Researcher: What is the target?

Modeller: It is an antirestriction protein from Pseudomonas aeruginosa, or possibly one domain of it.

Researcher: The target sequence is: MQSYTVIPNEEAIDRMVRFMGMQFINFDGNIYSTFRLLSGNAYDGGLWEFREYPNGAVVMVYPSQEMVTCTCHGLMKDVEMTLEALSLVANAFVLRGIQNAAVLHGDDADAERLHDLYHGVRDAVSGLMNFVITDQGISEPTELDLLKPRSPHPESQKFYDMLD

The starting design, a 92-residue minibinder, is: MFDDDEDFMAAVLDLQEDVQEFLNRVQNADGDEDFEDIIDLIEKIEEKIEEIEDEEDSLSSEEARFRLYIVERLFDHLLEMFEEAMEEADER

Folding the sequences together gives this model.
């Protein structure tokens, strides 16, 4: 069951810019190397897919069900994840990294936005909707928002373990 | 110009770095001298895009084409942002 819609490539870049502003340039500059570090040699290029969740979160996903062994530093052990789920981890890592850079450069508005986006992605992967991400900020979910179907990603626990 | 897919991908990655520099300069621009430097960078980026596009059909890496598309769309967004910044500066 899908808790997201796939964004056509011809619309996806504009949508990502609405999601994270021009910081998407830095996201694009970092997502591939971050995913390479996480996946090792299992990632050898290929196409990515853009997905939008009911809470307004948008992710750039490598839609492969290939299983890989990766290091979970928080648990001090290896775990097995699909490349798809690991690419969701990469989205969260890159958002956190860009947010940290924005803090260091004193870009407070960007840092606040990226903090909200990071938690929005975490909610989306978990099937949660604590807030809705809009083009201008965040809002409380409406009753219609809360009626949208949502389910946790099957690997959501591993996703959280990797982020710890 | 490019000998293989690896050279093509390297050119796309180099272009991506220039687009990141473009963003940095637009965000930090102060005065006419900075705008002139940004215009030089824009021209450099446009020349690189033209070179890459001349070779795109002969190099069939789907990943490189995907990443090029993203970078070109981002460049378009940055141009709009820069034009707005220049327009605001002229109004003062």
């Amino acid at each position: 069951m899908q808790s997201y819609t796939v964004i056509p490539n011809e619309e996806a870049i504009d949508r990502m810019v609405r999601f994270m502003g021009m910081q998407f340039i830095n996201f694009d500059g970092n997502i591939y190397s971050t995913f390479r570090l996480l996946s090792g040699n299992a990632y050898d290029g290929g196409l990515w897919e853009f997905r939008e969740y009911p809470n307004g979160a948008v992710v750039m996903v490598y839609p492969s069900q290939e299983m890989v062994t990766c290091t979970c530093h928080g648990l001090m052990k290896d775990v097995e994840m699909t490349l798809e789920a690991l690419s969701l981890v990469a989205n969260a890592f890159v958002l956190r990294g860009i947010q940290n850079a924005a803090v260091l450069h004193g870009d407070d508005a960007d840092a606040e936005r990226l903090h909200d986006l990071y938690h929005g992605v975490r909610d989306a992967v978990s099937g949660l909707m604590n807030f809705v991400i809009t083009d201008q900020g965040i809002s409380e979910p409406t009753e219609l928002d809360l009626l949208k179907p949502r389910s946790p990603h099957p690997e959501s626990q591993k996703f959280y373990d990797m982020l710890d | 110009m490019f000998d293989d897919d690896e050279d093509f991908m390297a050119a796309v990655l180099d272009l991506q770095e220039d687009v990141q520099e473009f963003l940095n300069r637009v965000q930090n621009a102060d005065g006419d001298e900075d705008f002139e430097d940004i215009i030089d960078l824009i021209e450099k980026i446009e020349e690189k895009i033209e070179e890459i596009e001349d070779e795109e059909d002969s190099l069939s890496s789907e990943e490189a084409r995907f990443r090029l598309y993203i970078v070109e769309r981002l460049f378009d967004h940055l141009l709009e942002m820069f034009e707005e910044a220049m327009e605001e500066a002229d109004e003062r």

Where does it sit?

Modeller: Binder helices 1 and 3 lie against a mostly helical site. It includes the target's hydrophobic I13, V17, M22, F24 and I25, its acidic D14 and D28, and a loop spanning Y43 to L47. Every effect I describe rests on a model's rating of the interface, so structures and outcomes alike are computed rather than measured.

Researcher: What does E63->D do, in binder helix 3?

Modeller: Predicted binding is about the same. Binder E63 hydrogen-bonds to target Y43 and rests against G45 and G46. The shorter aspartate stays by those glycines and bonds to the G46 backbone instead, while binder R67 takes over the bond to Y43, which may compensate. The starting design stays.

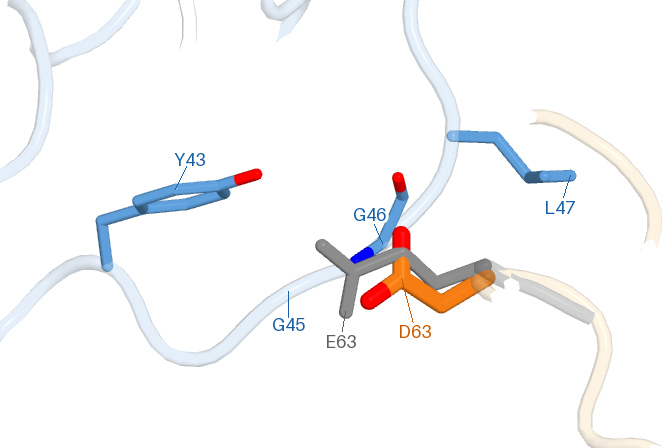
Binder E63->D is shown near target Y43, G45, G46 and L47, with the old side chain gray, the new one orange and target residues blue. Only one of the repeated predictions is pictured each time, with dashes for its possible hydrogen bonds; the text counts only contacts that most of the models share.

Researcher: And L23->K in helix 1, with Y69->F and L74->F in helix 3?

Modeller: This mutant comes out far behind in the prediction. Binder L23 covers target M22 and I25, whereas lysine keeps only M22. Residue 69 shifts from target E10 and I13 to N9. F74 adds V17 and M22 to its contacts with I13, F24 and I25, but binder L78 loses M22 and I25. A charge beside this greasy patch or crowding by the ring could be responsible. None of the edits is kept.

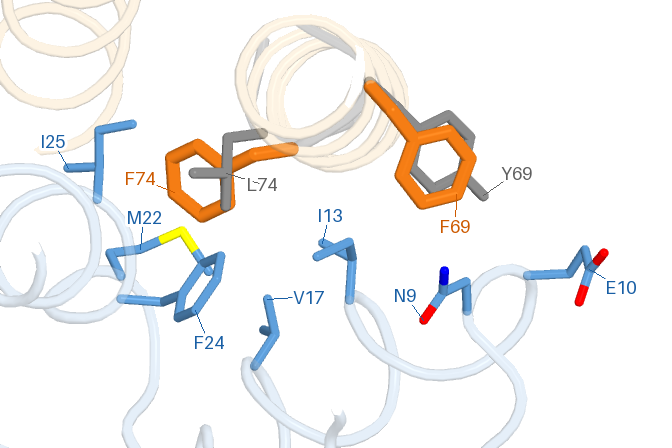
Binder L74->F and Y69->F are shown with target N9, E10, I13, V17, M22, F24 and I25.

Researcher: What about I70->T and R73->K, both in helix 3?

Modeller: The pair is predicted to strengthen binding. Binder I70 touches target I13, F24 and D28, while threonine touches only I13. Lysine preserves arginine's contact with I13 and its salt bridge to D14. A smaller, more polar residue may suit the space near the acidic D28, but the contacts give no clear explanation, and neither edit can be credited alone. This becomes the best design so far.

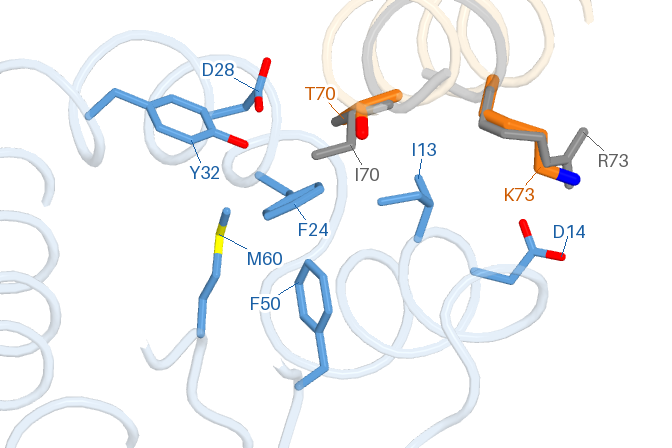
Binder I70->T and R73->K are shown with target I13, D14, F24 and D28.

Researcher: On that design, how do Q20->V and L23->I fare in helix 1?

Modeller: Predicted binding is much weaker. Both new side chains still touch target I25, but binder residue 23 loses M22, and binder L78 loses I25. Valine and isoleucine branch close to the backbone, which suits a helix less well and may disturb the fit here. Both edits are dropped.

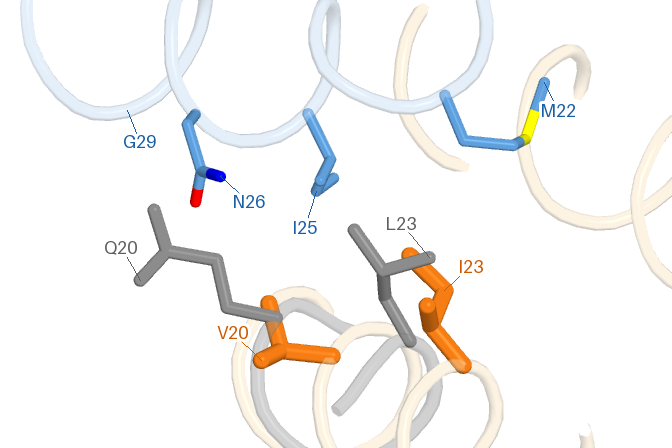
Binder L23->I and Q20->V are shown with target M22, I25, N26 and G29.

Researcher: What happens with E63->D and Y69->A in helix 3?

Modeller: They are predicted to impair binding. The aspartate stays by the target's loop glycines but loses the hydrogen bonds to Y43 and the G46 backbone. Binder Y69 bonds to the backbone of target E10 and leans on I13, while alanine makes no lasting contact. Since E63->D alone makes little difference in the starting design, losing the tyrosine is the likelier cause. Neither is retained.

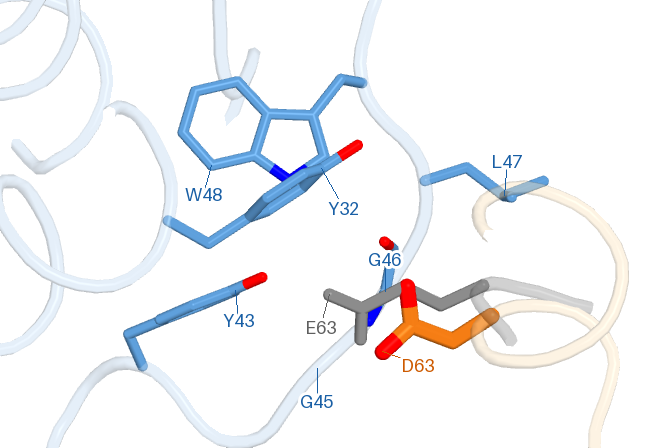
Binder E63->D is shown with target Y32, Y43, G45, G46, L47 and W48.

Researcher: And F66->S, also in helix 3?

Modeller: It is predicted to weaken binding. The binder's phenylalanine sits against target N9, I13 and F50, whereas serine only grazes L47. Binder Y69 also loses its bond to the E10 backbone. A small polar side chain probably leaves this largely hydrophobic spot unfilled, so F66 stays.

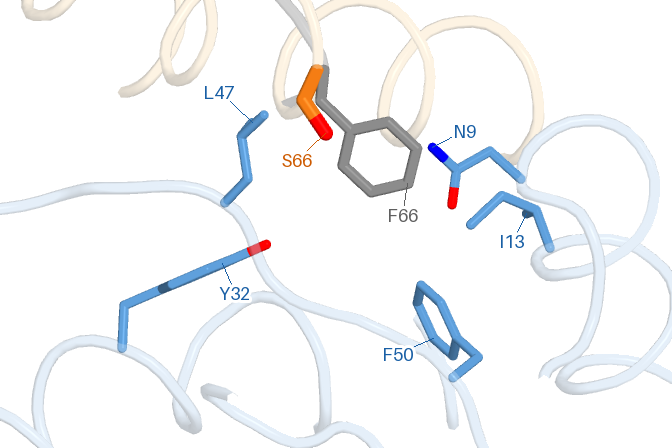
Binder F66->S is shown with target N9, I13, Y32, L47 and F50.

Researcher: How about H77->Y, further along that helix?

Modeller: That comes out ahead in the prediction. Like histidine, tyrosine hydrogen-bonds to target D14 and lies against V17 and M22. Binder Q16 also gains contact with target G29. With the same partners at position 77, my inference is that the larger ring covers the hydrophobic pair better while its hydroxyl serves the aspartate. Y77 joins T70 and K73 in the best design so far.

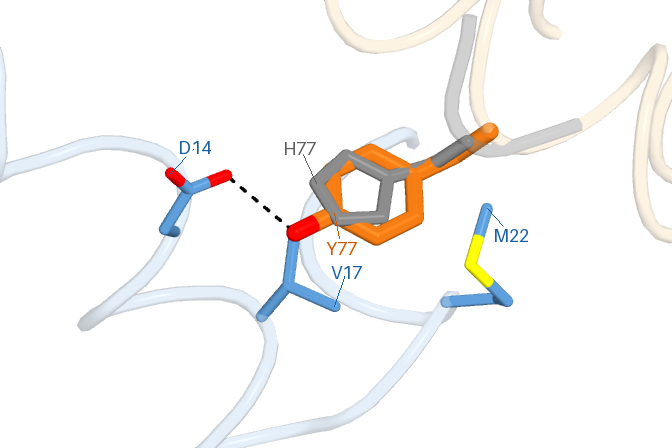
Binder H77->Y is shown with target D14, V17 and M22.

Researcher: What do E62->L, K73->M and L74->W do together in helix 3?

Modeller: Predicted binding is far weaker. Beforehand, binder E62 touches target L47, K73 pairs with D14, and L74 nestles against I13, F24, I25 and D28. The mutant cannot be placed reliably, so its contacts are unknown. Methionine cannot form the salt bridge and tryptophan may be too bulky, but these are only plausible reasons. All are discarded.

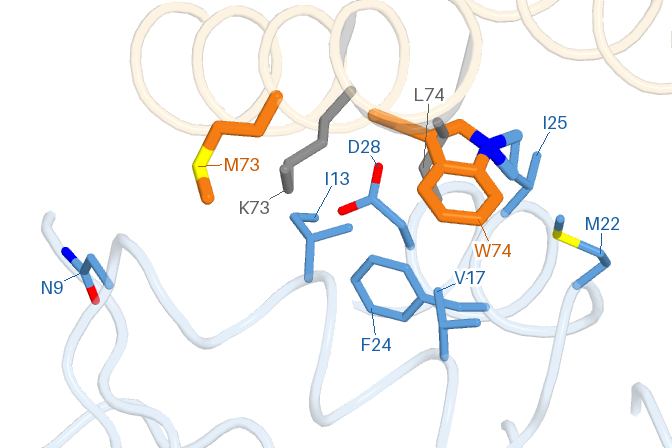
Binder L74->W and K73->M are shown with target I13, V17, M22, F24, I25 and D28.

Researcher: What about L79->V in helix 3?

Modeller: It leaves predicted binding essentially unchanged. Neither leucine nor valine engages the target consistently, which probably explains the indifference. L79 stays.

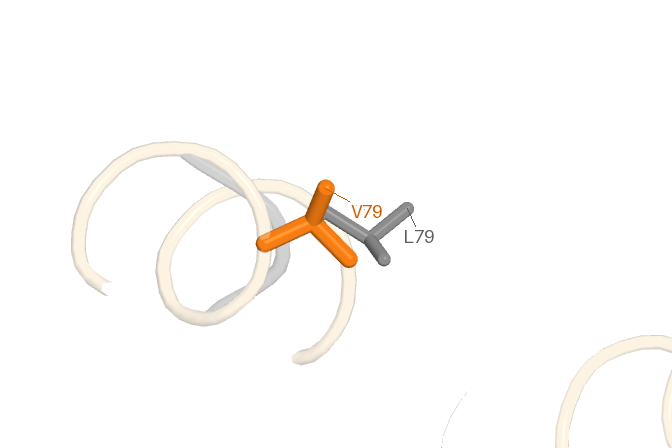
Binder L79->V is shown, with no target residue close enough to be drawn.

Researcher: And N24->A in helix 1, K44->E in helix 2 and E63->D in helix 3?

Modeller: The mutant comes out about level in the prediction. Binder positions 24 and 44 have no persistent target contact before or after. D63 gives up target Y43 and G45 but keeps the bond to the G46 backbone, which may be enough to hold the loop. These edits are not carried forward.

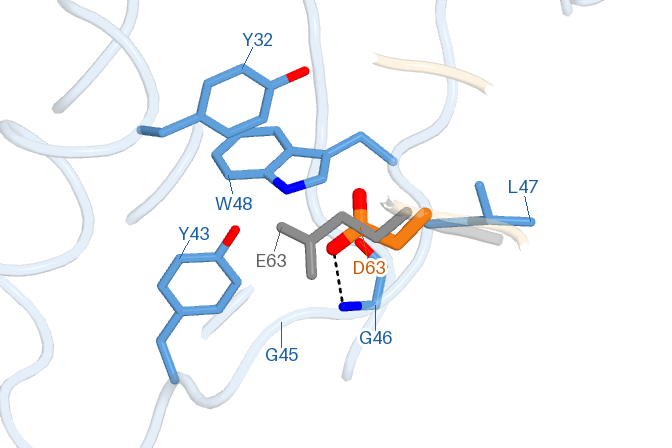
Binder E63->D is shown near target Y43, G45, G46 and L47.

Researcher: How does E83->A fare, late in helix 3?

Modeller: Predicted binding hardly changes. Neither side chain makes a lasting contact with the target, so this charge seems unimportant to the interface. E83 stays.

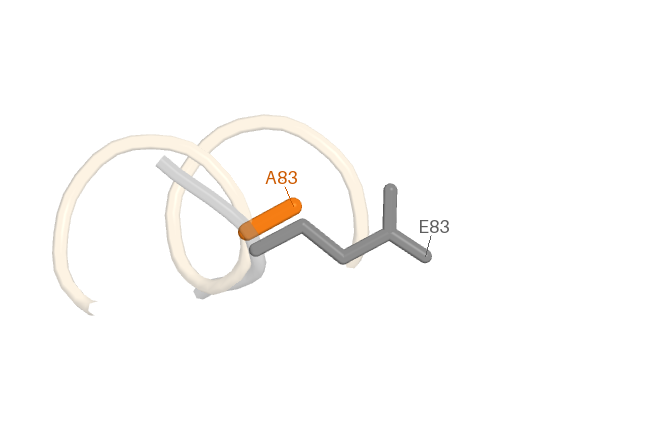
Binder E83->A is shown, with no target residue near enough to appear.

Researcher: What about V19->L and Q27->M in helix 1, with D57->P in a loop?

Modeller: Together they are predicted to improve binding. Binder V19 rests on target I25, which leucine only brushes. M27 makes a glancing new contact with target D107 and D110, and residue 57 stays clear of the interface. Binder Q20 loses I25, and L74 loses D28. These contacts do not explain the gain. Leucine's preference for helices or a stiffer loop from proline might help, but no edit is isolated. All three enter the best design so far.

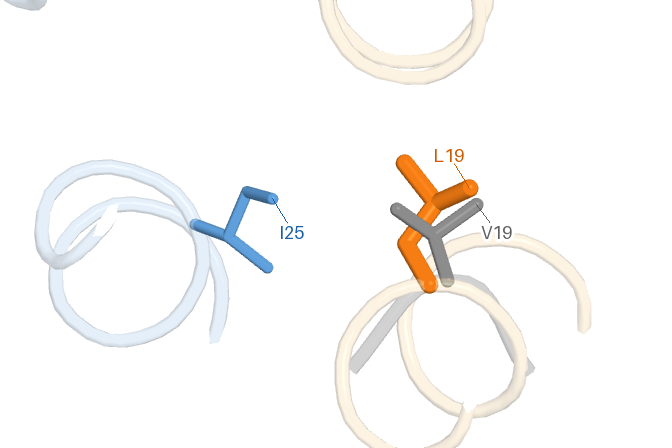
Binder V19->L is shown with target I25.

Researcher: What does L23->I do by itself in helix 1?

Modeller: It comes out behind in the prediction. Isoleucine touches target M22 and I25 just as leucine does, so the partners do not account for the loss. Side-chain shape or helix preference may matter, and this edit could also contribute to the setback seen with Q20->V. L23 stays.

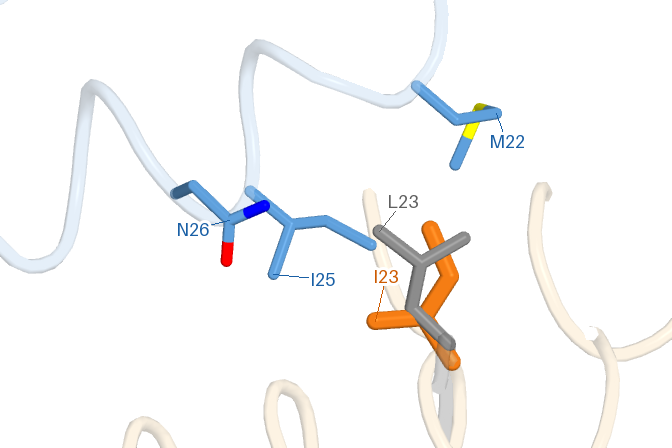
Binder L23->I is shown with target M22, I25 and N26.

Researcher: And E62->L, E63->P and R67->L in helix 3?

Modeller: They are predicted to weaken binding greatly. L62 still meets target L47, and L67 still meets Y32. Proline touches G46 and L47 but loses the glutamate's bonds to Y43 and the G46 backbone, and it may distort the helix. Stripping polar groups from beside the loop could be costly, though the blame cannot be divided. None is kept.

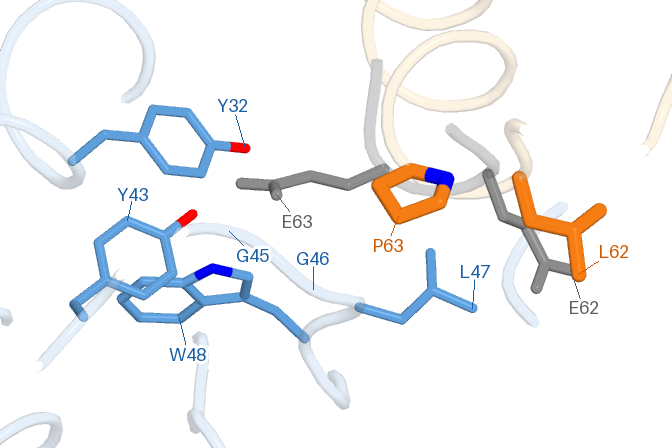
Binder E63->P and E62->L are shown with target Y32, Y43, G45, G46 and L47.

Researcher: What about E63->D with M81->F, in the same helix?

Modeller: Predicted binding is much the same. D63 again keeps the bond to the target's G46 backbone while losing Y43 and G45. F81 sits more fully against target M22, which methionine only skims, but there is no evident net benefit. Neither edit is adopted.

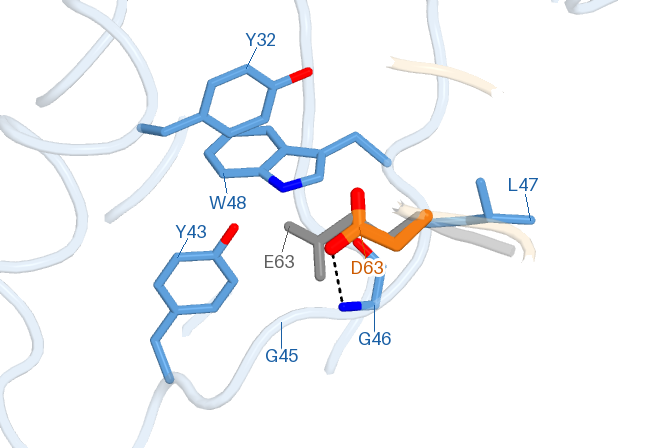
Binder E63->D is shown beside target Y43, G45, G46, L47 and W48.

Researcher: Which design is best overall?

Modeller: The one carrying V19->L, Q27->M, D57->P, I70->T, R73->K and H77->Y. Its predicted binding is far stronger than the starting design's, and its interface is modelled with confidence.

Its sequence is: MFDDDEDFMAAVLDLQEDLQEFLNRVMNADGDEDFEDIIDLIEKIEEKIEEIEDEEPSLSSEEARFRLYTVEKLFDYLLEMFEEAMEEADER

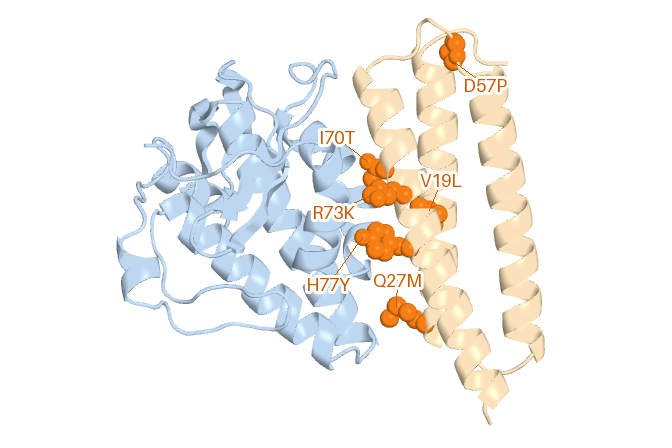
The whole final complex is shown with the target pale blue, the binder pale orange and side chains that differ from the start as orange spheres.

Researcher: So what does this target want from a binder?

Modeller: The predictions favor leucines at binder positions 23, 74 and 78 over the target's hydrophobic patch of I13, M22, F24 and I25. They favor aromatic F66 against target I13 and F50, and Y77 covering V17 and M22 while bonding to D14. Binder K73 supplies a positive charge for D14, with the small T70 alongside on I13.

Around that core, binder Q16 hydrogen-bonds to target D28 and the I25 backbone, E62 meets L47, and R67 meets Y32. Either acidic residue serves at binder position 63, by the target's glycine loop, and positions 79 and 83 tolerate the changes tried.

The predictions argue against isoleucine at binder position 23, serine at 66 and probably alanine at 69. Lysine at 23, valine at 20, aromatics at 74, leucine at 62 or 67, proline at 63 and losing the charge at 73 are also suspect, though each appears only in combination with other edits.